Interviewer: The target is 2-amino-4-hydroxy-6-hydroxymethyldihydropteridine pyrophosphokinase from Planctomycetaceae: MLPPSKNRAFLSLGSNIEPDQNLRRAVELLQAYGDVVAVSSAWQSAPVGDTDQANFINAAVLLETPLSAEELKQTAMAQIETDLKRVRDPQNKNAARTIDLDLSLFNDDVLVLDGRTIPDEDILKRPFVAIPLAELEPGYLHPMEKVTLEEIAQRFTLSEWGMVRDVEITLE

The starting design is a 63-residue minibinder: MSLREEIYRLMREIGRQMEEEGIDAASQNLLSPALLERVKDLSPEVARRLEELRRKVEEYRRQ

The predicted pose of the binder on its target:
């Protein structure tokens, strides 16, 4: 019997409802599913397009886990999103924004899970995905690009996206 | 359509086809030679698409 392997899951997190509390809680809850080995800064970003909605706070987590990508998505990620929606005051029926978890990278693999690709295509398109992921492992070589996450993150101009590190939110 | 966009579209098409044909390959690396070897006897069409994906990714990396 071969020993179980540890997988490296790069998770992208977002919240625009009580993000300090909800992002911290998401990181805590992930610890039940593996070892949280790195957590990014929290980043404010302007909404995509010209809208009135509140800025999102984005972050990323590197989780070492025995779970497959499918198991992680169907158990840990789904359960955490459910838990954080139920923990909030039910006065606001639009609770779906308390937390978003996405699996952006998994090992060095190229996958499709529930119609979504991994690597997440948004890594190349959105600095609020790329920059937090780059903080986790700046030298990570993208499985399909010829560049590291740090190099991808450097392609963006932060001011054009309204991106600012949120120094009041600490996710450790 | 750019080569990158073609690659992502092909990945999604392969995932859908494997699901439709009952090939249990969720969480399997699409570029893996081991997956290709397993699939050759199950679905020559999926195997052909996996080979096409590998070629497109290699082409993209050369740019």
């Amino acid at each position: 019997m071969l020993p179980p392997s540890k997988n490296r899951a790069f998770l992208s997190l977002g919240s625009n409802i009580e993000p300090d509390q909800n992002l911290r809680r998401a990181v805590e809850l992930l610890q039940a599913y593996g070892d949280v080995v790195a957590v990014s800064s929290a980043w404010q970003s302007a909404p995509v397009g010209d809208t009135d909605q509140a800025n999102f706070i984005n972050a990323a987590v590197l989780l070492e886990t025995p779970l497959s990508a499918e198991e992680l998505k169907q158990t840990a990620m789904a359960q955490i999103e459910t838990d954080l929606k139920r923990v909030r005051d039910p006065q606001n029926k639009n609770a779906a924004r308390t937390i978003d978890l996405d699996l952006s990278l998994f090992n060095d693999d190229v996958l499709v899970l529930d119609g979504r690709t991994i690597p997440d295509e948004d890594i190349l398109k959105r600095p609020f995905v790329a920059i937090p992921l780059a903080e986790l492992e700046p030298g990570y070589l993208h499985p399909m690009e010829k560049v590291t996450l740090e190099e991808i993150a450097q392609r963006f101009t932060l001011s054009e996206w309204g991106m600012v590190r949120d120094v009041e939110i600490t996710l450790e | 359509m750019s080569l990158r966009e073609e690659i992502y579209r092909l990945m999604r098409e392969i995932g859908r086809q494997m699901e439709e044909e009952g090939i249990d390959a969720a969480s399997q690396n699409l570029l893996s030679p081991a997956l290709l070897e397993r699939v050759k006897d199950l679905s020559p069409e999926v195997a052909r698409r996996l080979e096409e994906l590998r070629r497109k990714v290699e082409e993209y990396r050369r740019q």

Where do they meet?

Designer: The site includes the target's strand residues L111, V112 and T117, neighboring V110, the acidic E70, D109 and E121, and a loop from H142 to K146. The binder faces it with helix 1, the following loop and helix 3. All structures and binding changes here are computed, not measured. Each mutant is built on the reference, the best design so far, and its mutations carry forward only if it does better.

Interviewer: What would you anticipate from G15V in the binder?

Designer: Essentially no change in predicted binding. This helix 1 glycine only grazes the target's V112, while valine rests against it. Elsewhere, binder R61 loses a backbone hydrogen bond to target K146.

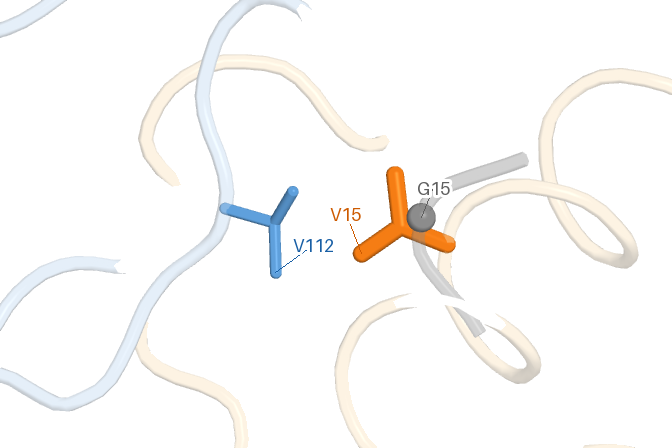
G15V beside target V112, with the old residue gray, the new orange and the target's blue. Dashes in these pictures mark polar contacts in a single prediction; the discussion ignores those that don't recur across predictions.

Interviewer: Does binding rise after Q28F+R38A+Y60K?

Designer: No, it is predicted to fall steeply, with no reliable pose. In the reference, loop residue Q28 skims the target and R38 in helix 2 makes no lasting contact. Y60 in helix 3 lies against target M144 and hydrogen-bonds to E145. Losing that ring may matter, but the mutations cannot be separated.

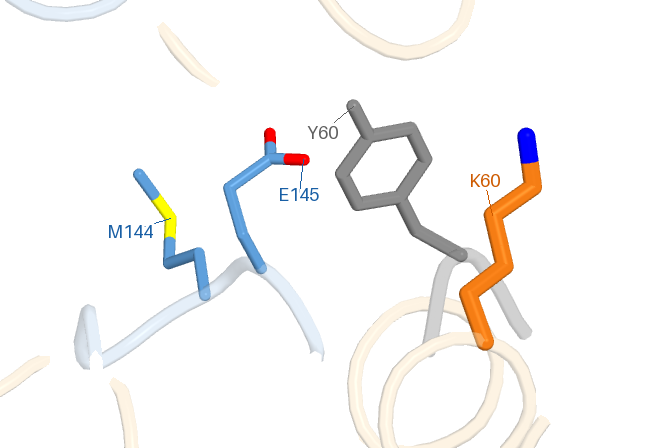
Y60K laid onto the reference pose, near target M144 and E145.

Interviewer: How does Y8R+N29S+L31A compare with the reference?

Designer: It probably underperforms badly, and its placement is uncertain. Y8 in helix 1 normally meets target T117, E121 and M144. In the binder's loop, N29 hydrogen-bonds to target D109 and the V110 backbone, and L31 covers V110. Any of these losses could contribute.

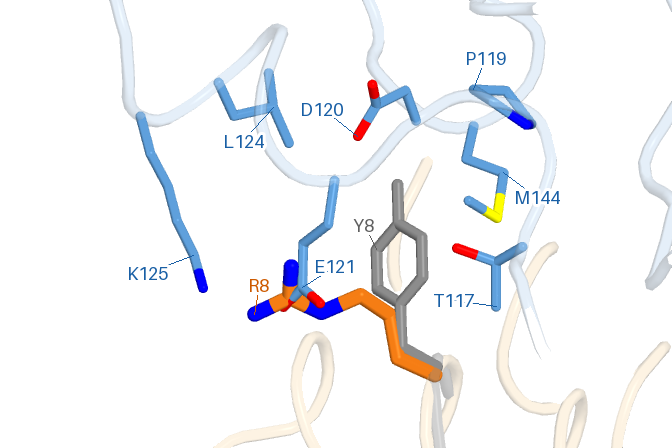
Y8R laid onto the reference pose, near target T117, E121 and M144.

Interviewer: If the binder carried Q28I, would binding get stronger?

Designer: Yes, it is predicted to, and this mutant becomes the reference. Both side chains only brush target V110 and L111, and binder R61 loses its backbone hydrogen bond to K146, so the contacts don't explain the gain.

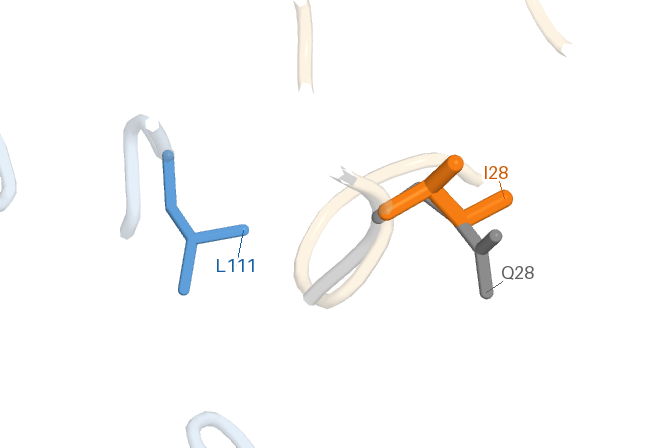
Q28I beside target L111.

Interviewer: Summarise the consequence of R62S.

Designer: Predicted binding is about the same. The helix 3 arginine has no steady partner, and serine scarcely reaches target K146, so little changes at the interface.

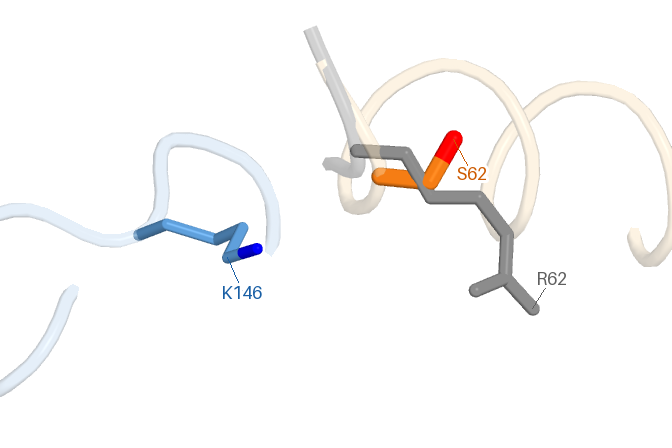
R62S beside target K146.

Interviewer: True or false: R12M+S27P+L31E would favor binding.

Designer: False; it is expected to disfavor binding strongly, and no dependable pose emerges. The mutations remove helix 1's salt bridge from R12 to target E121, replace the serine that hydrogen-bonds to target E70's backbone, and put a charge where L31 meets the target's nonpolar V110. Each is a plausible cost.

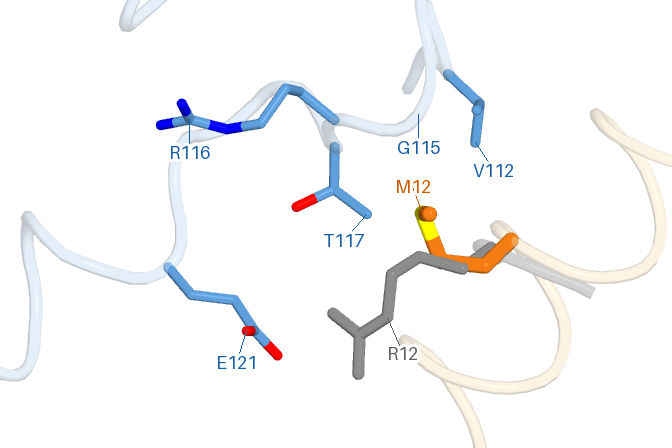
R12M near target T117 and E121.

Interviewer: What would you expect from M11R?

Designer: A large predicted decline, with no convincing pose. M11 in helix 1 nestles among target V110, T117 and M144. That largely nonpolar patch probably suits flexible methionine but cannot compensate for burying arginine's charge.

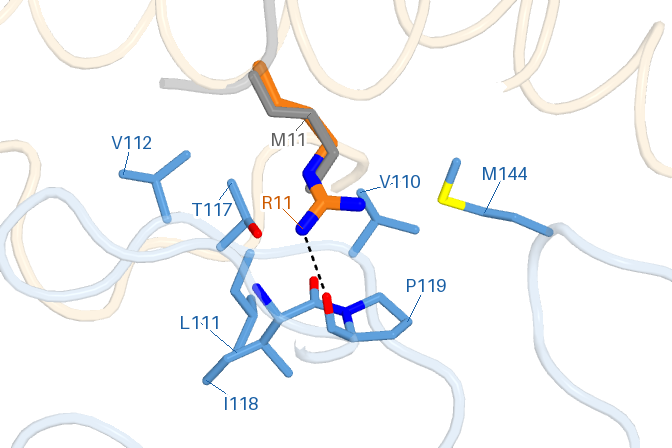
M11R among target V110, T117 and M144.

Interviewer: Does binding rise with Y8N?

Designer: No, modelled binding falls. Tyrosine spans target T117, E121, L124 and M144, whereas asparagine reaches only E121. Binder M11 also loses target M144, and binder L30 its packing against V110, suggesting that the broad ring helps seat other residues.

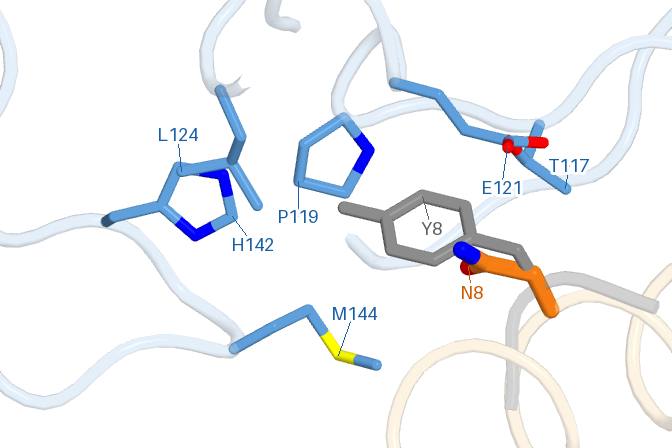
Y8N near target T117, E121, L124 and M144.

Interviewer: Evaluate R9E+R38A+L42I against the reference.

Designer: It probably outperforms the reference, and takes its place. Position 9 in helix 1 and positions 38 and 42 in helix 2 have no lasting target contact before or after, and binder A26 loses its contact with target E70. An effect on the binder's fold or charge is possible, but the contacts offer no explanation.

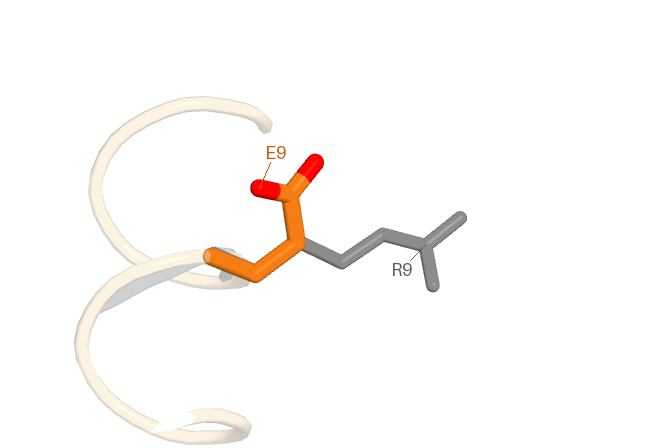
R9E, with no target residue close enough to draw.

Interviewer: Would G15I make binding stronger?

Designer: No, it is predicted to weaken sharply, leaving no trustworthy pose. Glycine lies just within reach of target V112. Since valine is tolerated in the starting design, the space may accept a modest branched side chain but be too tight for isoleucine.

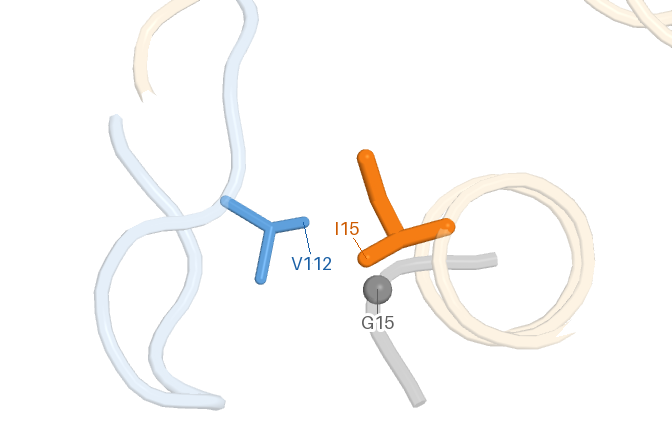
G15I beside target V112.

Interviewer: Sum up the effect of Y8N+N29D+R61D.

Designer: Greatly reduced binding is predicted. Binder N8 again touches only target E121. D29 keeps the hydrogen bond to target V110's backbone but brings a negative charge beside D109. In helix 3, D61 loses arginine's hydrogen bond to target P143's backbone. Repulsion and lost contacts probably add to the cost of Y8N alone.

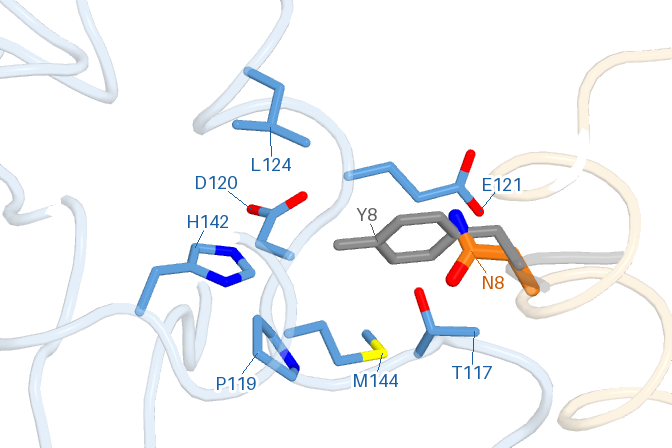
Y8N near target T117, E121 and M144.

Interviewer: True or false: D24E+S27A+L30D would favor binding.

Designer: False; computed binding is far worse, and the pose shifts. In the binder's loop, S27 gives up hydrogen bonds to target S68 and E70. L30 pairs backbones with target V110 and lies across V110, L111 and V112, all lost with aspartate, a poor match for nonpolar surface. New contacts, including a backbone hydrogen bond from E24 to target D114, apparently cannot compensate.

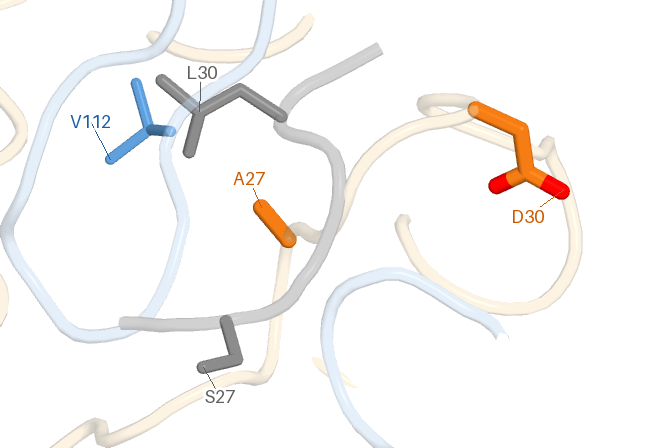
S27A+L30D near target V112, with the old binder laid onto the new pose.

Interviewer: What do you anticipate for Y60L?

Designer: A predicted improvement, making this the reference. Leucine stays against target E145 but gives up tyrosine's hydrogen bond to it and the contact with M144. Binder I7 now reaches M144, so the smaller side chain may let helix 1 settle closer.

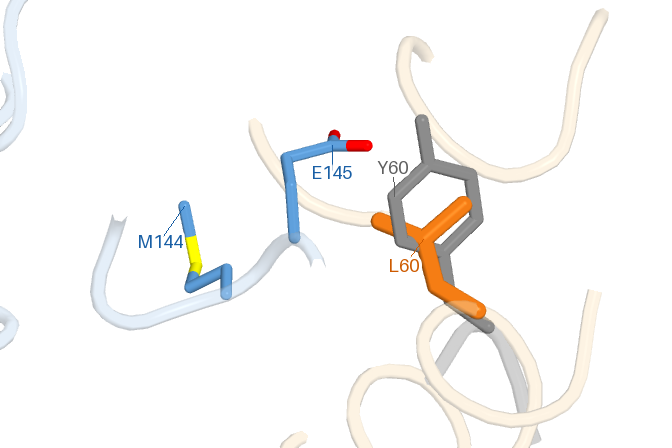
Y60L beside target M144 and E145.

Interviewer: Does binding rise after E19K?

Designer: No, the prediction stays flat. Neither side chain at this helix 1 position engages the target steadily, which may be why reversing the charge matters little.

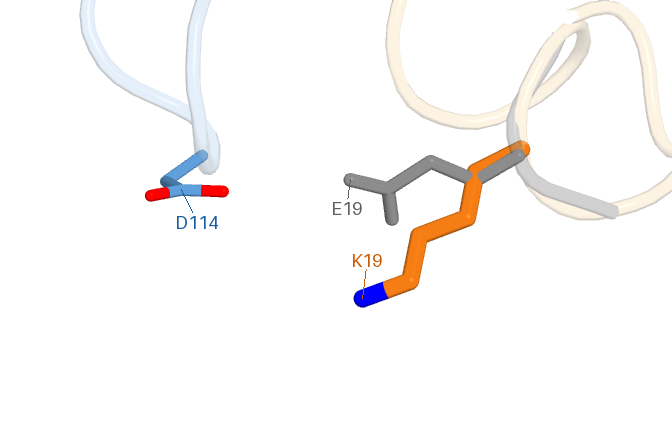
E19K near target D114.

Interviewer: How does E9R+M11A+I28Q measure up?

Designer: It probably underperforms the reference. Methionine fills the space by target V110, T117 and M144, while alanine only grazes V112 and T117. Binder I7 also loses M144. However, this mutant undoes the helpful Q28I and reverses R9E, so M11A cannot take all the blame.

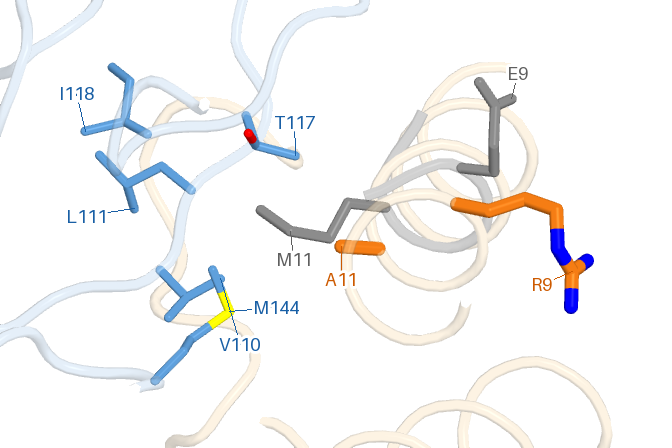
M11A+E9R, with target V110, T117 and M144.

Interviewer: With N29M, would binding strengthen?

Designer: No, it is expected to weaken greatly, with no well-defined pose. Asparagine sits against target D109 and hydrogen-bonds to the V110 backbone. Methionine's longer side chain cannot donate such a bond, so the binder's loop probably loses an anchor.

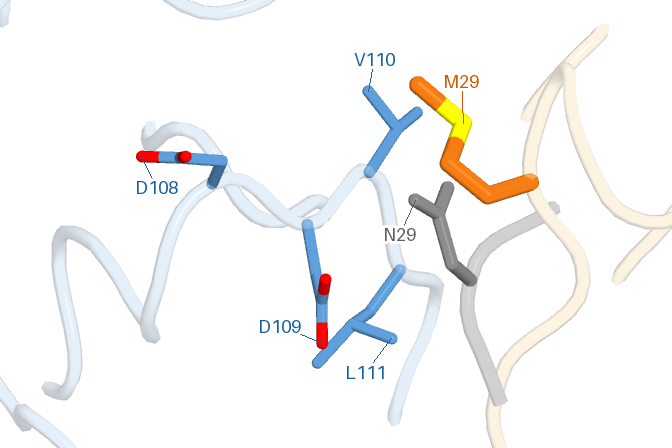
N29M laid onto the reference pose, near target D109 and V110.

Interviewer: Summarise what R61Y does.

Designer: It reduces predicted binding. Tyrosine touches target M144 and K146 but lacks arginine's hydrogen bond to the P143 backbone, and binder L60 loses target E145. A rigid ring may fit this target loop poorly.

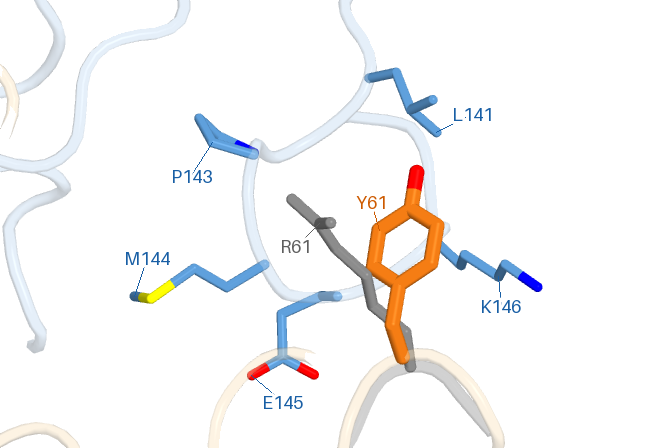
R61Y near target P143, M144, E145 and K146.

Interviewer: True or false: R61Q would favor binding.

Designer: False; modelled binding is about the same, so R61 stays. Glutamine keeps the contact with target K146 and hydrogen-bonds to the backbone of M144 instead of P143. Together with R61Y, this suggests that a flexible hydrogen-bond donor matters more here than charge.

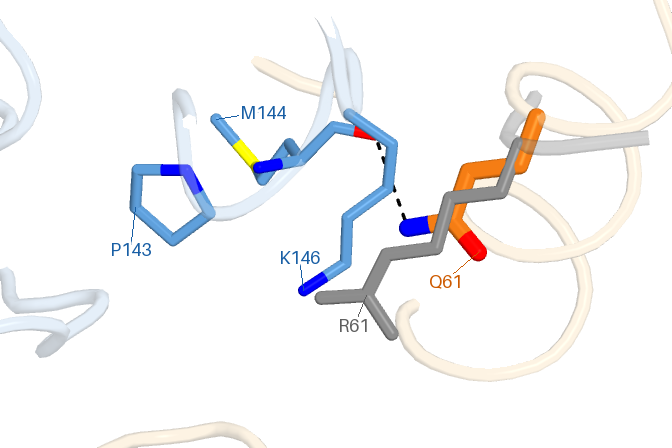
R61Q near target P143, M144 and K146.

Interviewer: Which design comes out best?

Designer: The one carrying R9E+Q28I+R38A+L42I+Y60L, predicted to bind far better than the start, with a confidently modelled interface: MSLREEIYELMREIGRQMEEEGIDAASINLLSPALLEAVKDISPEVARRLEELRRKVEELRRQ

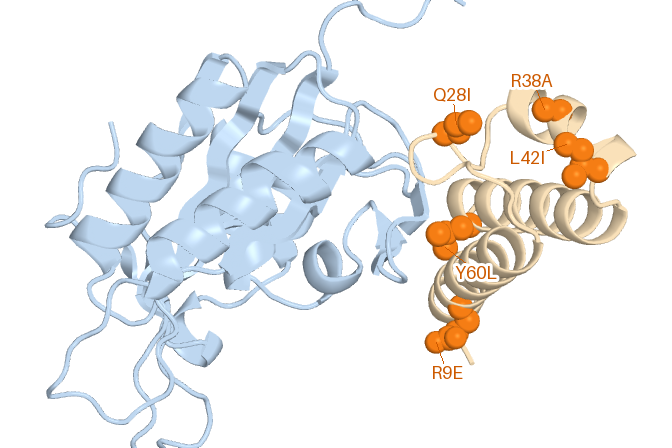
The final complex, with the target pale blue, the binder pale orange and the changed side chains as orange spheres.

Interviewer: What does this target want from a binder?

Designer: The predictions favor a broad ring at binder position 8 and methionine at 11, covering the target's surface around T117 and M144, with R12 pairing with target E121. In the binder's loop, they favor asparagine at 29 to hydrogen-bond to the target's backbone, and isoleucine at 28, for unclear reasons. Serine at 27 and nonpolar leucines at 30 and 31 also look useful, though they change only in combined mutants. In helix 3, leucine is preferred to tyrosine at 60, and arginine or glutamine suits 61.

They argue against a charge at binder position 11, a short polar residue at 8, isoleucine at 15, methionine at 29 and a ring at 61. More tentatively, they discourage acidic residues facing the target's D109 or its nonpolar stretch from V110 to V112.